# Designing a minibinder against a TetR family regulator

The target was a TetR family transcriptional regulator from Eubacteriales.

Target sequence: MAENKKKELIQKTYEILKDVGPEDTKIRTIASKANCTSTVIYRHFNDLDHLLLFASIKFLEDYMVDLQKIFNSNMNALDMGVLMWESFSKYAFQNIHVFETLFWGKYKENLGDTIFEYYQLFPDEWIHSDGLSASVFFNDDLQGRNRIMLRRAASTGYFTFDDAMLLSDLECCLFHGVLMEYKDVYRQPGMAEEGHERFMKMLDSLIVRYRIK

Starting binder sequence: DLADEALKALLYLAMKLGNPELYREILEVKANAPIMSESELYASIDRLYYKVKKAMEEKREEKRRRR

Modelled complex:
């Protein structure tokens, strides 16, 4: 009943987001595609940005799969953290406005709770990760996600704890800065890969500067 | 092992309860289990079990009152 309409609204919005970014998605287009009024949409969501957050979560599926593979490996915490960034950056540069909605949008502080609610509504889409990868994935913010791996890298001797906490913030600011430089061009051939590679080069240089082993 | 199976069961129950804070708390214990002492791990599992049991009782009472 009400849950079925909420699920339909999320699914129809995701279909629209595959064709246009959240910056060009209109409430009227969603209402038309779901065969309802905007009033019905607002019964289920606080505003358009709230619905866009839910619909954007599906864009994290490949990242979640990669996280599970990375954390089931035998590599050290520093290399895991780098691969975590590599996966995140690759997908983010392919869909910059979607990732901005997820991590820097109006509802960014609700992301972890919204991911949880999403998989309550769509339990068959959940890959049943339950270890470190799930702990990262359900975190509320990007800095918190990054701190998990940097704290582990520090505890195994790659950084001091103070430097690891500083790096957590520096890496997130660096990523967002590079991401926004490409926000208007990433759909052009080669530009998403260029932005991703530029970030990864700068990240590697930053890590080399701070690592102590 | 028994601790890992207990934590998986608690995660399942927290998901069914719709309790994201409890779900994340259980995930954190499961992620840290390899670096916890056995006594710390089982104490954490006992605490989480009590929280999940209490949340299930509260949800059952809420459902009964709605009917």
């Amino acid at each position: 009943m009400a849950e079925n309409k909420k699920k339909e609204l999320i699914q129809k919005t995701y279909e629209i987001l595959k064709d246009v970014g959240p910056e060009d998605t209109k409430i009227r287009t969603i209402a038309s595609k779901a065969n309802c009024t905007s009033t019905v949409i607002y019964r289920h969501f606080n505003d358009l940005d709230h619905l866009l957050l839910f619909a954007s979560i599906k864009f994290l599926e490949d990242y979640m799969v990669d996280l599970q593979k990375i954390f089931n490996s035998n590599m050290n915490a520093l290399d895991m953290g780098v691969l975590m960034w590599e996966s995140f950056s690759k997908y983010a540069f392919q869909n910059i406005h979607v990732f901005e909605t997820l991590f820097w949008g109006k509802y960014k502080e609700n992301l972890g709770d919204t991911i949880f609610e999403y998989y309550q509504l769509f339990p068959d889409e959940w890959i049943h990760s339950d270890g470190l990868s799930a702990s990262v994935f359900f975190n509320d913010d990007l800095q918190g996600r990054n701190r998990i791996m940097l704290r582990r890298a520090a505890s195994t001797g790659y950084f001091t704890f103070d430097d690891a906490m500083l790096l957590s913030d520096l890496e997130c600011c660096l990523f967002h800065g590079v991401l926004m430089e490409y926000k208007d061009v990433y759909r052009q051939p080669g530009m998403a890969e260029e932005g991703h590679e530029r970030f990864m080069k700068m990240l590697d240089s930053l890590i080399v500067r701070y690592r102590i082993k | 092992d028994l601790a890992d199976e207990a934590l998986k069961a608690l995660l399942y129950l927290a998901m069914k309860l719709g309790n994201p804070e409890l779900y994340r708390e259980i995930l954190e214990v499961k992620a840290n289990a390899p670096i916890m002492s056995e006594s710390e791990l089982y104490a954490s599992i006992d605490r989480l079990y009590y929280k999940v049991k209490k949340a299930m009782e509260e949800k059952r009472e809420e459902k009964r009152r709605r009917r």

All structures and effects on binding were computed from models of the complex, not measured.

1. The first variant carried P20R, in helix 2 of the binder. The starting design had no reliable placement on the target, so the contacts of binder Pro20 were unknown. The change was predicted to diminish binding. The placement stayed uncertain, offering no explanation, and the starting design remained the current lead.

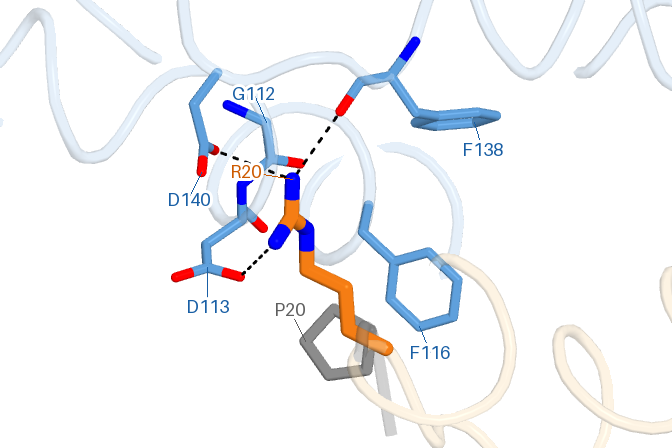
P20R is shown with the old side chain in gray, the new one in orange, and target residues including Asp113, Phe116 and Phe138 in blue. Here and below, any dashes link polar atoms that lie close in one sampled model; the text counts only contacts that most of the models share.

2. In helix 1, L11Y exchanged a leucine with no assignable partners for a larger, aromatic residue. The calculation disfavored it, and it was dropped. This variant also lacked a dependable binding position, leaving the cause unclear.

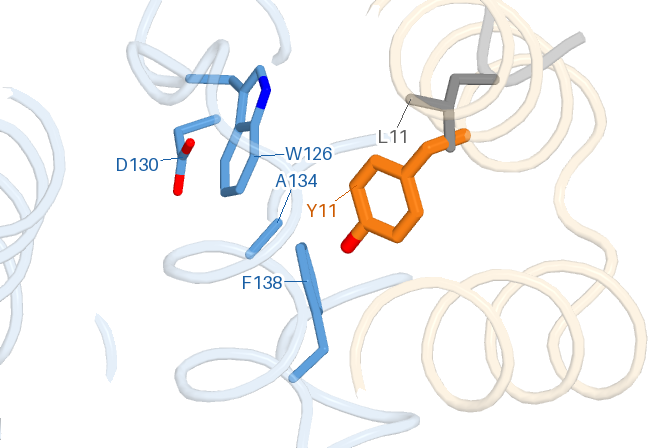
L11Y is shown with target Trp126, Asp130, Ala134 and Phe138.

3. E21K reversed the charge of binder Glu21 in helix 2, whose contacts were likewise unknown. The variant was predicted to bind better and became the current lead. The binder now took a defined position, with Lys21 just grazing target Asp113. Removing a negative charge near that aspartate may have relieved repulsion.

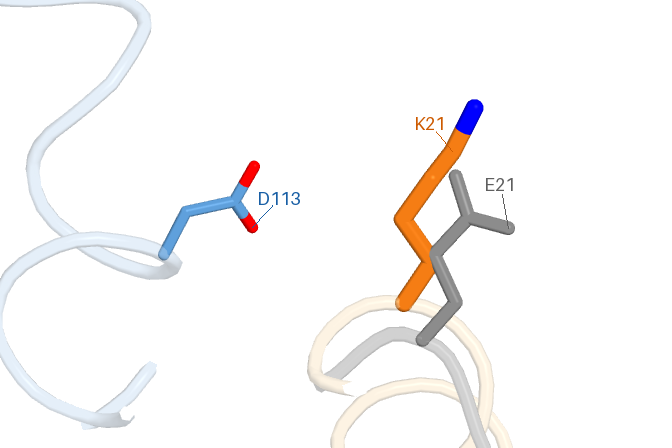
E21K is shown with target Asp113.

4. Binder Arg24, in helix 2, formed salt bridges with target Asp113 and Asp140 and rested against target Gly112 and Phe138. R24N substituted a short, neutral amide. This was computed to be strongly unfavorable and was not kept. The binder lost its defined position, probably because asparagine supplied neither the charge nor the reach to pair with the aspartates.

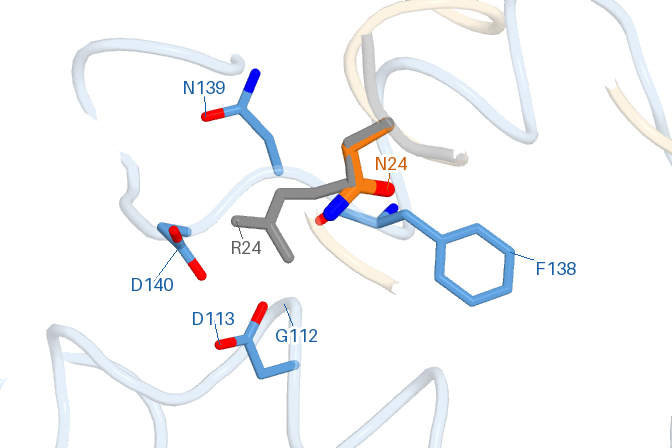
R24N is laid onto the earlier design's pose, with target Asp113, Phe138 and Asp140.

5. A31I enlarged a helix 2 alanine that lightly touched target Leu132, Ser135 and Arg152. Predicted binding was essentially unchanged, and alanine stayed. The isoleucine nestled against target Gly131, Leu132, Ser135 and Ile148 and made a backbone hydrogen bond to target Arg152. However, binder Leu27 lost contact with target Phe138, which may have offset the gain.

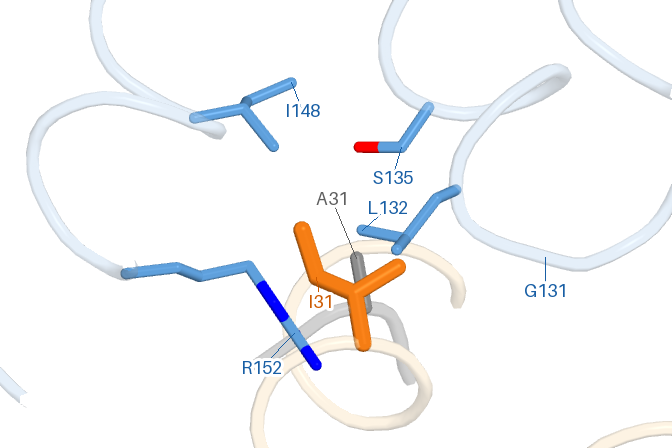
A31I is shown with target Gly131, Leu132, Ser135, Ile148 and Arg152.

6. In the current lead, binder Pro20 lay against target Asp113 and Phe116. P20V replaced its ring with a branched side chain. The change was expected to hurt considerably and was discarded. No reliable complex emerged. Valine branches next to the backbone, a shape that may have fitted this part of the helix poorly.

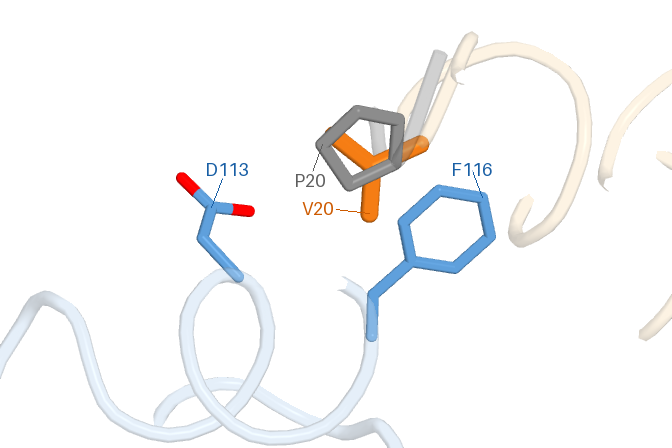
P20V is shown with target Asp113 and Phe116.

7. Y23W put a larger ring system at binder Tyr23, which reached from helix 2 to target Phe116 and Phe138. The variant was predicted to bind worse, so tyrosine was retained. The binder's position became uncertain, perhaps because tryptophan was too bulky to sit beside those phenylalanines.

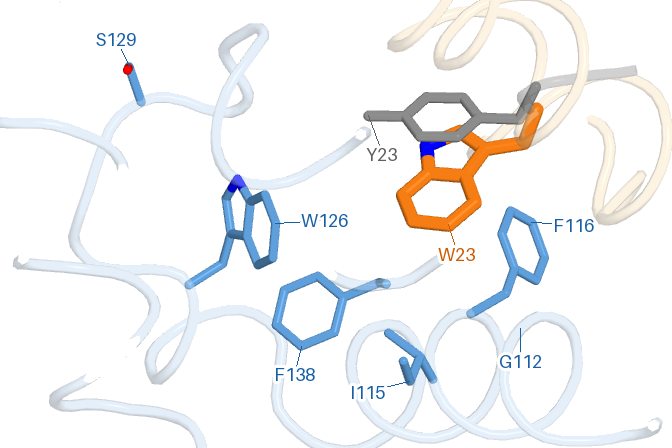
Y23W is shown with target Ile115, Phe116, Trp126 and Phe138.

8. R24Y placed an aromatic ring where binder Arg24 paired with target Asp113 and Asp140 and leaned on target Phe138. The calculation strongly disfavored it, and arginine stayed. As with asparagine, no settled arrangement was found, suggesting that a ring could not make up for the missing positive charge.

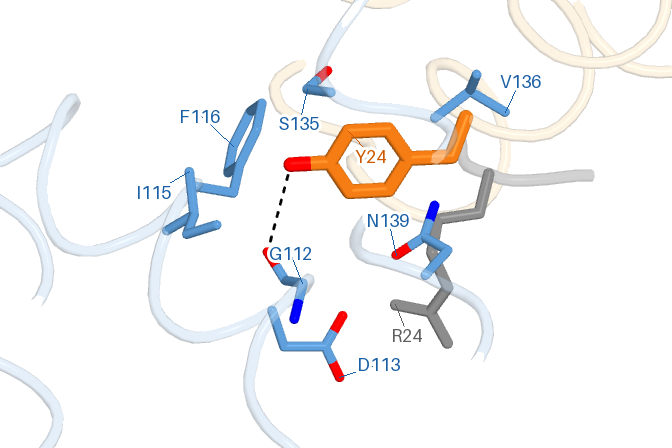
R24Y is shown with target Gly112, Asp113, Phe116 and Asn139.

9. Binder Ala14, in helix 1, made only glancing contact with target Phe116. A14K introduced a long, charged side chain there. It was predicted to diminish binding sharply and was rejected. The complex became ill defined, possibly because lysine crowded a tight, nonpolar space.

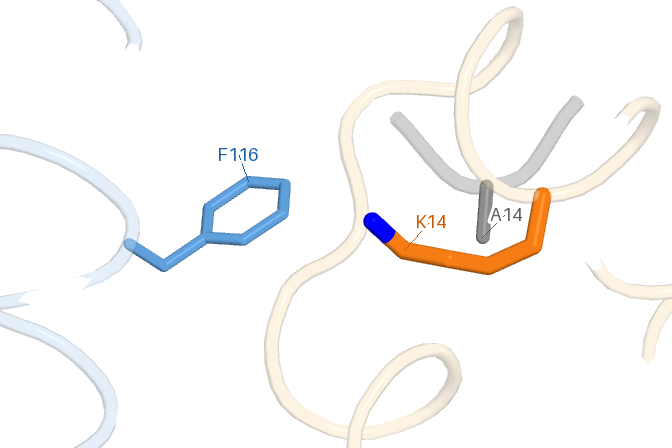
A14K is shown with target Phe116.

10. R24K kept the positive charge with which binder Arg24 engaged target Asp113 and Asp140. The change was computed to be unfavorable, though less so than the neutral replacements, and was set aside. The binder could not be placed reliably. In this version of the design, arginine's broad guanidinium group may have been needed to steady the interface.

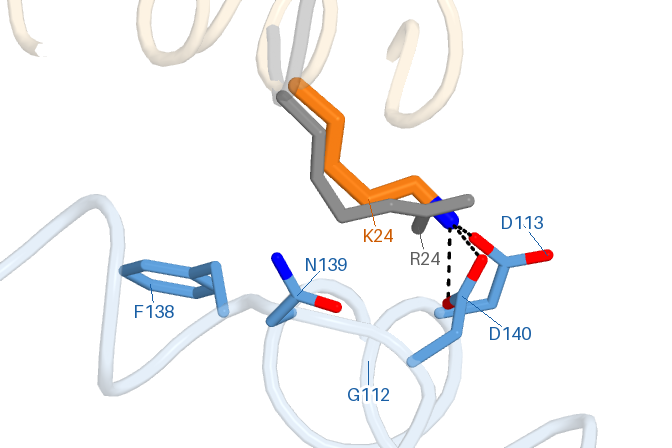
R24K is shown with target Gly112, Asp113, Phe138 and Asp140.

11. P34Y replaced a helix 2 proline that only brushed target Arg152. It was predicted to boost binding and joined E21K in the current lead. The tyrosine lay against target Arg152 and hydrogen bonded to its backbone. Binder Leu11 also gained contact with target Asp130, and binder Leu27 a backbone hydrogen bond to target Ser135. The ring probably offered the arginine a broader surface, and removing proline may also have eased the helix.

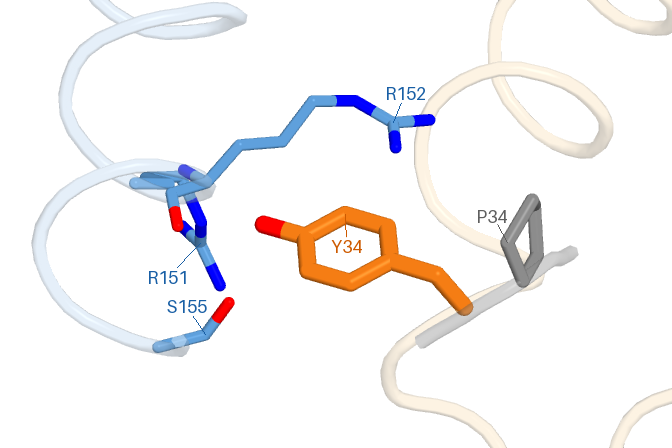
P34Y is shown with target Arg151, Arg152 and Ser155.

12. Binder Ala31 now made a backbone hydrogen bond to target Arg152, and A31R gave it a long, positive side chain. The variant was predicted to bind far worse and was abandoned. It had no dependable position on the target. Since isoleucine had been tolerated, the likely trouble was arginine's length or its charge near target Arg152.

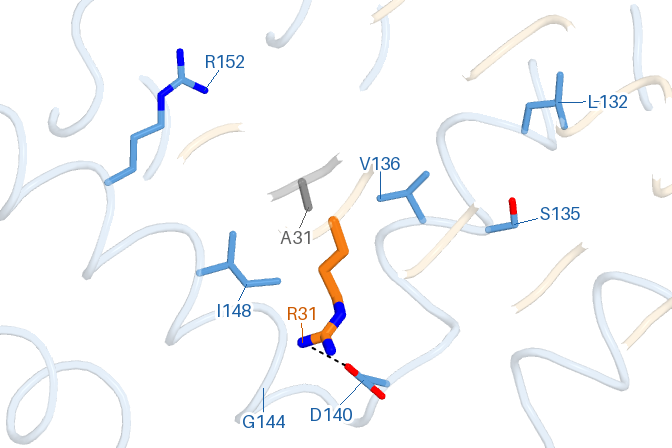
A31R is shown with target Leu132, Ser135, Ile148 and Arg152.

13. K30S shortened binder Lys30 in helix 2, which hydrogen bonded to the backbone of target Asp130 and touched target Gly131. The change was expected to help greatly and was carried into the current lead. Serine kept the glycine contact, while binder Lys8 gained packing with target His128 and Ser129 and a backbone hydrogen bond to that histidine. Binder Leu11 lost its contact with target Asp130, and target Asp113 lost both its packing with binder Pro20 and a salt bridge with binder Lys21. The smaller side chain may have let helix 1 settle against the target loop bearing His128, outweighing those losses.

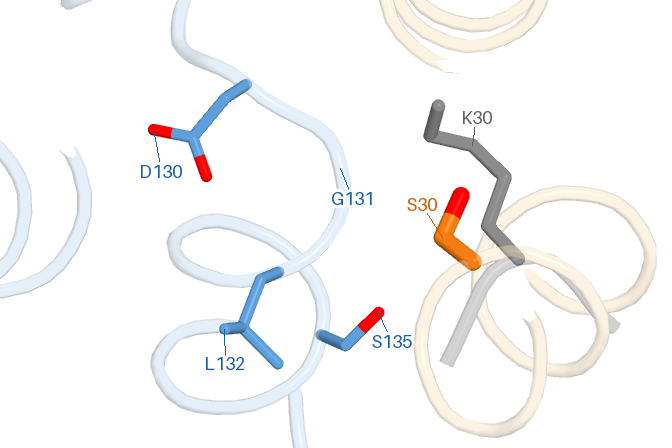
K30S is shown with target Asp130, Gly131, Leu132 and Ser135.

14. Binder Tyr12, in helix 1, rested on target Trp126 and His128 in that loop. Y12N exchanged its ring for a small amide. The calculation heavily disfavored the variant, and it was dropped. Asparagine touched and hydrogen bonded to target His128 but no longer packed against target Trp126, and binder Lys8 lost its backbone hydrogen bond to the histidine. Aromatic packing was apparently worth more than the new polar contact.

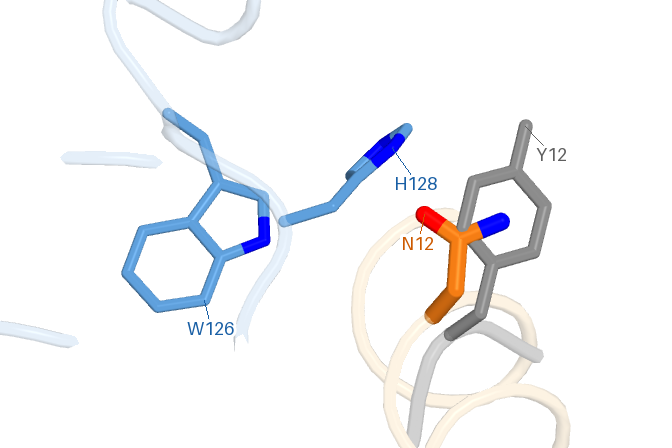
Y12N is shown with target Trp126 and His128.

15. P20L altered binder Pro20, which by now leaned only on target Phe116. The change was computed to be roughly neutral and was not adopted. Leucine contacted target Asp113 as well as Phe116, while binder Ala31 lost contact with target Ile148, perhaps an even trade. Arginine and valine had been tried in earlier designs, so the tolerance of leucine could reflect either its shape or the altered interface.

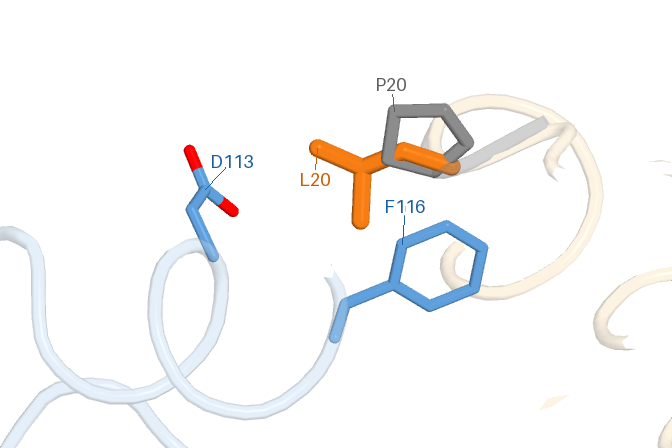
P20L is shown with target Asp113 and Phe116.

16. R24K was tried again, now that binder Arg24 formed a salt bridge with target Asp113 alone. This time predicted binding hardly moved, and the current lead kept arginine. Lysine paired with both target Asp113 and Asp140. With P34Y and K30S in place, positive charge seemed to suffice here.

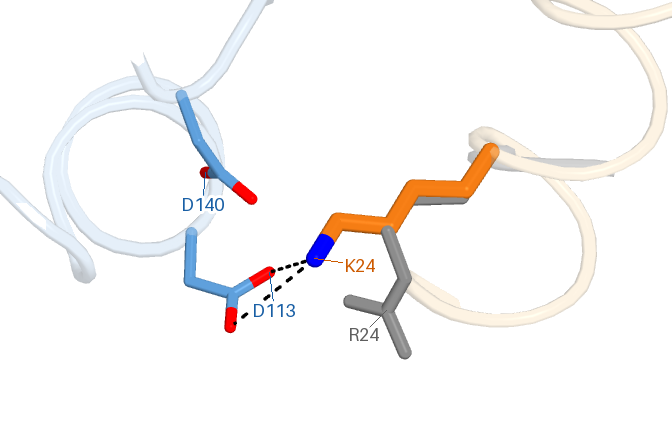
R24K is shown with target Asp113 and Asp140.

17. A33D added a negative charge at binder Ala33, a helix 2 residue with no consistent target partner. It was expected neither to help nor to hurt and was left out. The aspartate formed a salt bridge with target Arg152, to which binder Ser30 and Ala31 also gained backbone hydrogen bonds. The cost of stripping water from these polar groups may have cancelled the benefit.

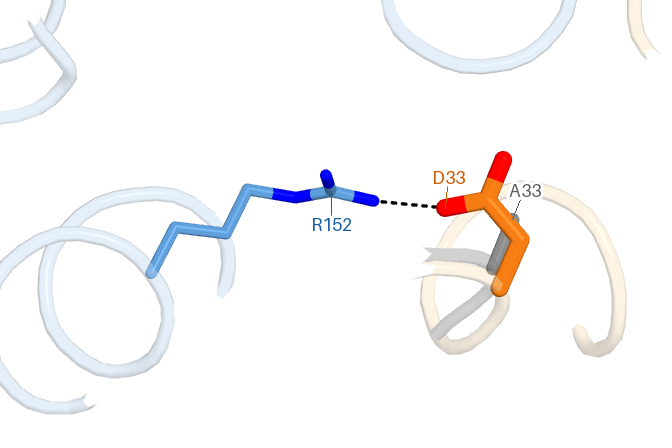
A33D is shown with target Arg152.

18. L11V trimmed binder Leu11, which skimmed target Trp126, His128, Gly131 and Ala134. The variant was predicted to bind worse, and leucine stayed. Valine sat against target Ala134 and binder Asn32 gained a hydrogen bond to target Arg151, but binder Lys8 lost its backbone hydrogen bond to target His128. Together with the earlier tyrosine result, this suggested that leucine's size and shape suited the site.

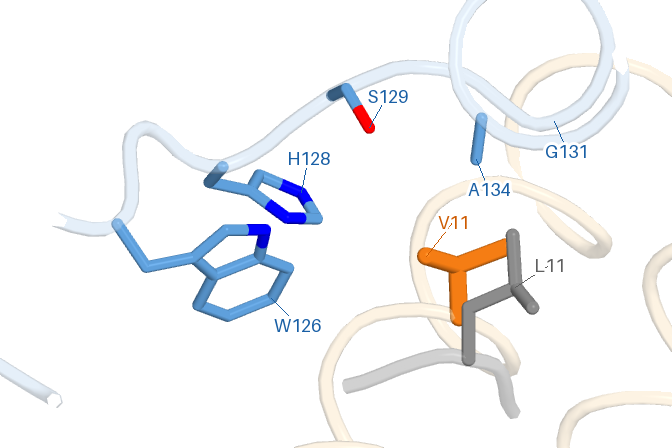
L11V is shown with target Trp126, His128, Gly131 and Ala134.

The best design combined E21K, P34Y and K30S. It had a confidently modelled interface and was predicted to bind far better than the starting design.

Final binder sequence: DLADEALKALLYLAMKLGNPKLYREILEVSANAYIMSESELYASIDRLYYKVKKAMEEKREEKRRRR

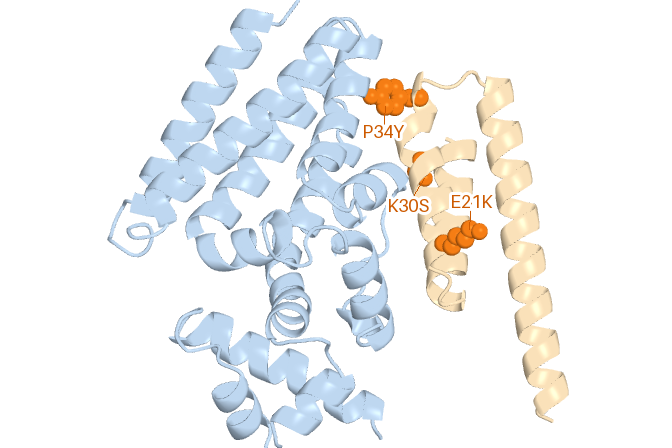
The final complex is shown with the target in pale blue, the binder in pale orange, and the side chains that differ from the start as orange spheres.

The predictions favored a binder that covered the target's aromatic surface with nonpolar side chains. Binder Met15 lay against target Phe116, Tyr119, Trp126 and Phe138, and binder Leu27 against target Ala134, Ser135 and Phe138, although neither was varied. Binder Pro20 and Tyr23 added to this patch. At the target loop from Trp126 to Asp130, the models favored an aromatic ring at binder position 12, leucine at 11, and an intact backbone hydrogen bond between binder Lys8 and target His128.

Along binder helix 2, the predictions favored lysine over glutamate at 21 and a positive charge at 24, near target Asp113, with arginine the safer choice at 24. They also favored a small serine at 30 against target Gly131 and tyrosine at 34 against target Arg152. They disfavored long, positive side chains at binder positions 14, 20 and 31, valine at 20, tryptophan at 23 and neutral residues at 24. Added contacts alone, as at binder positions 31 and 33, did not improve predicted binding.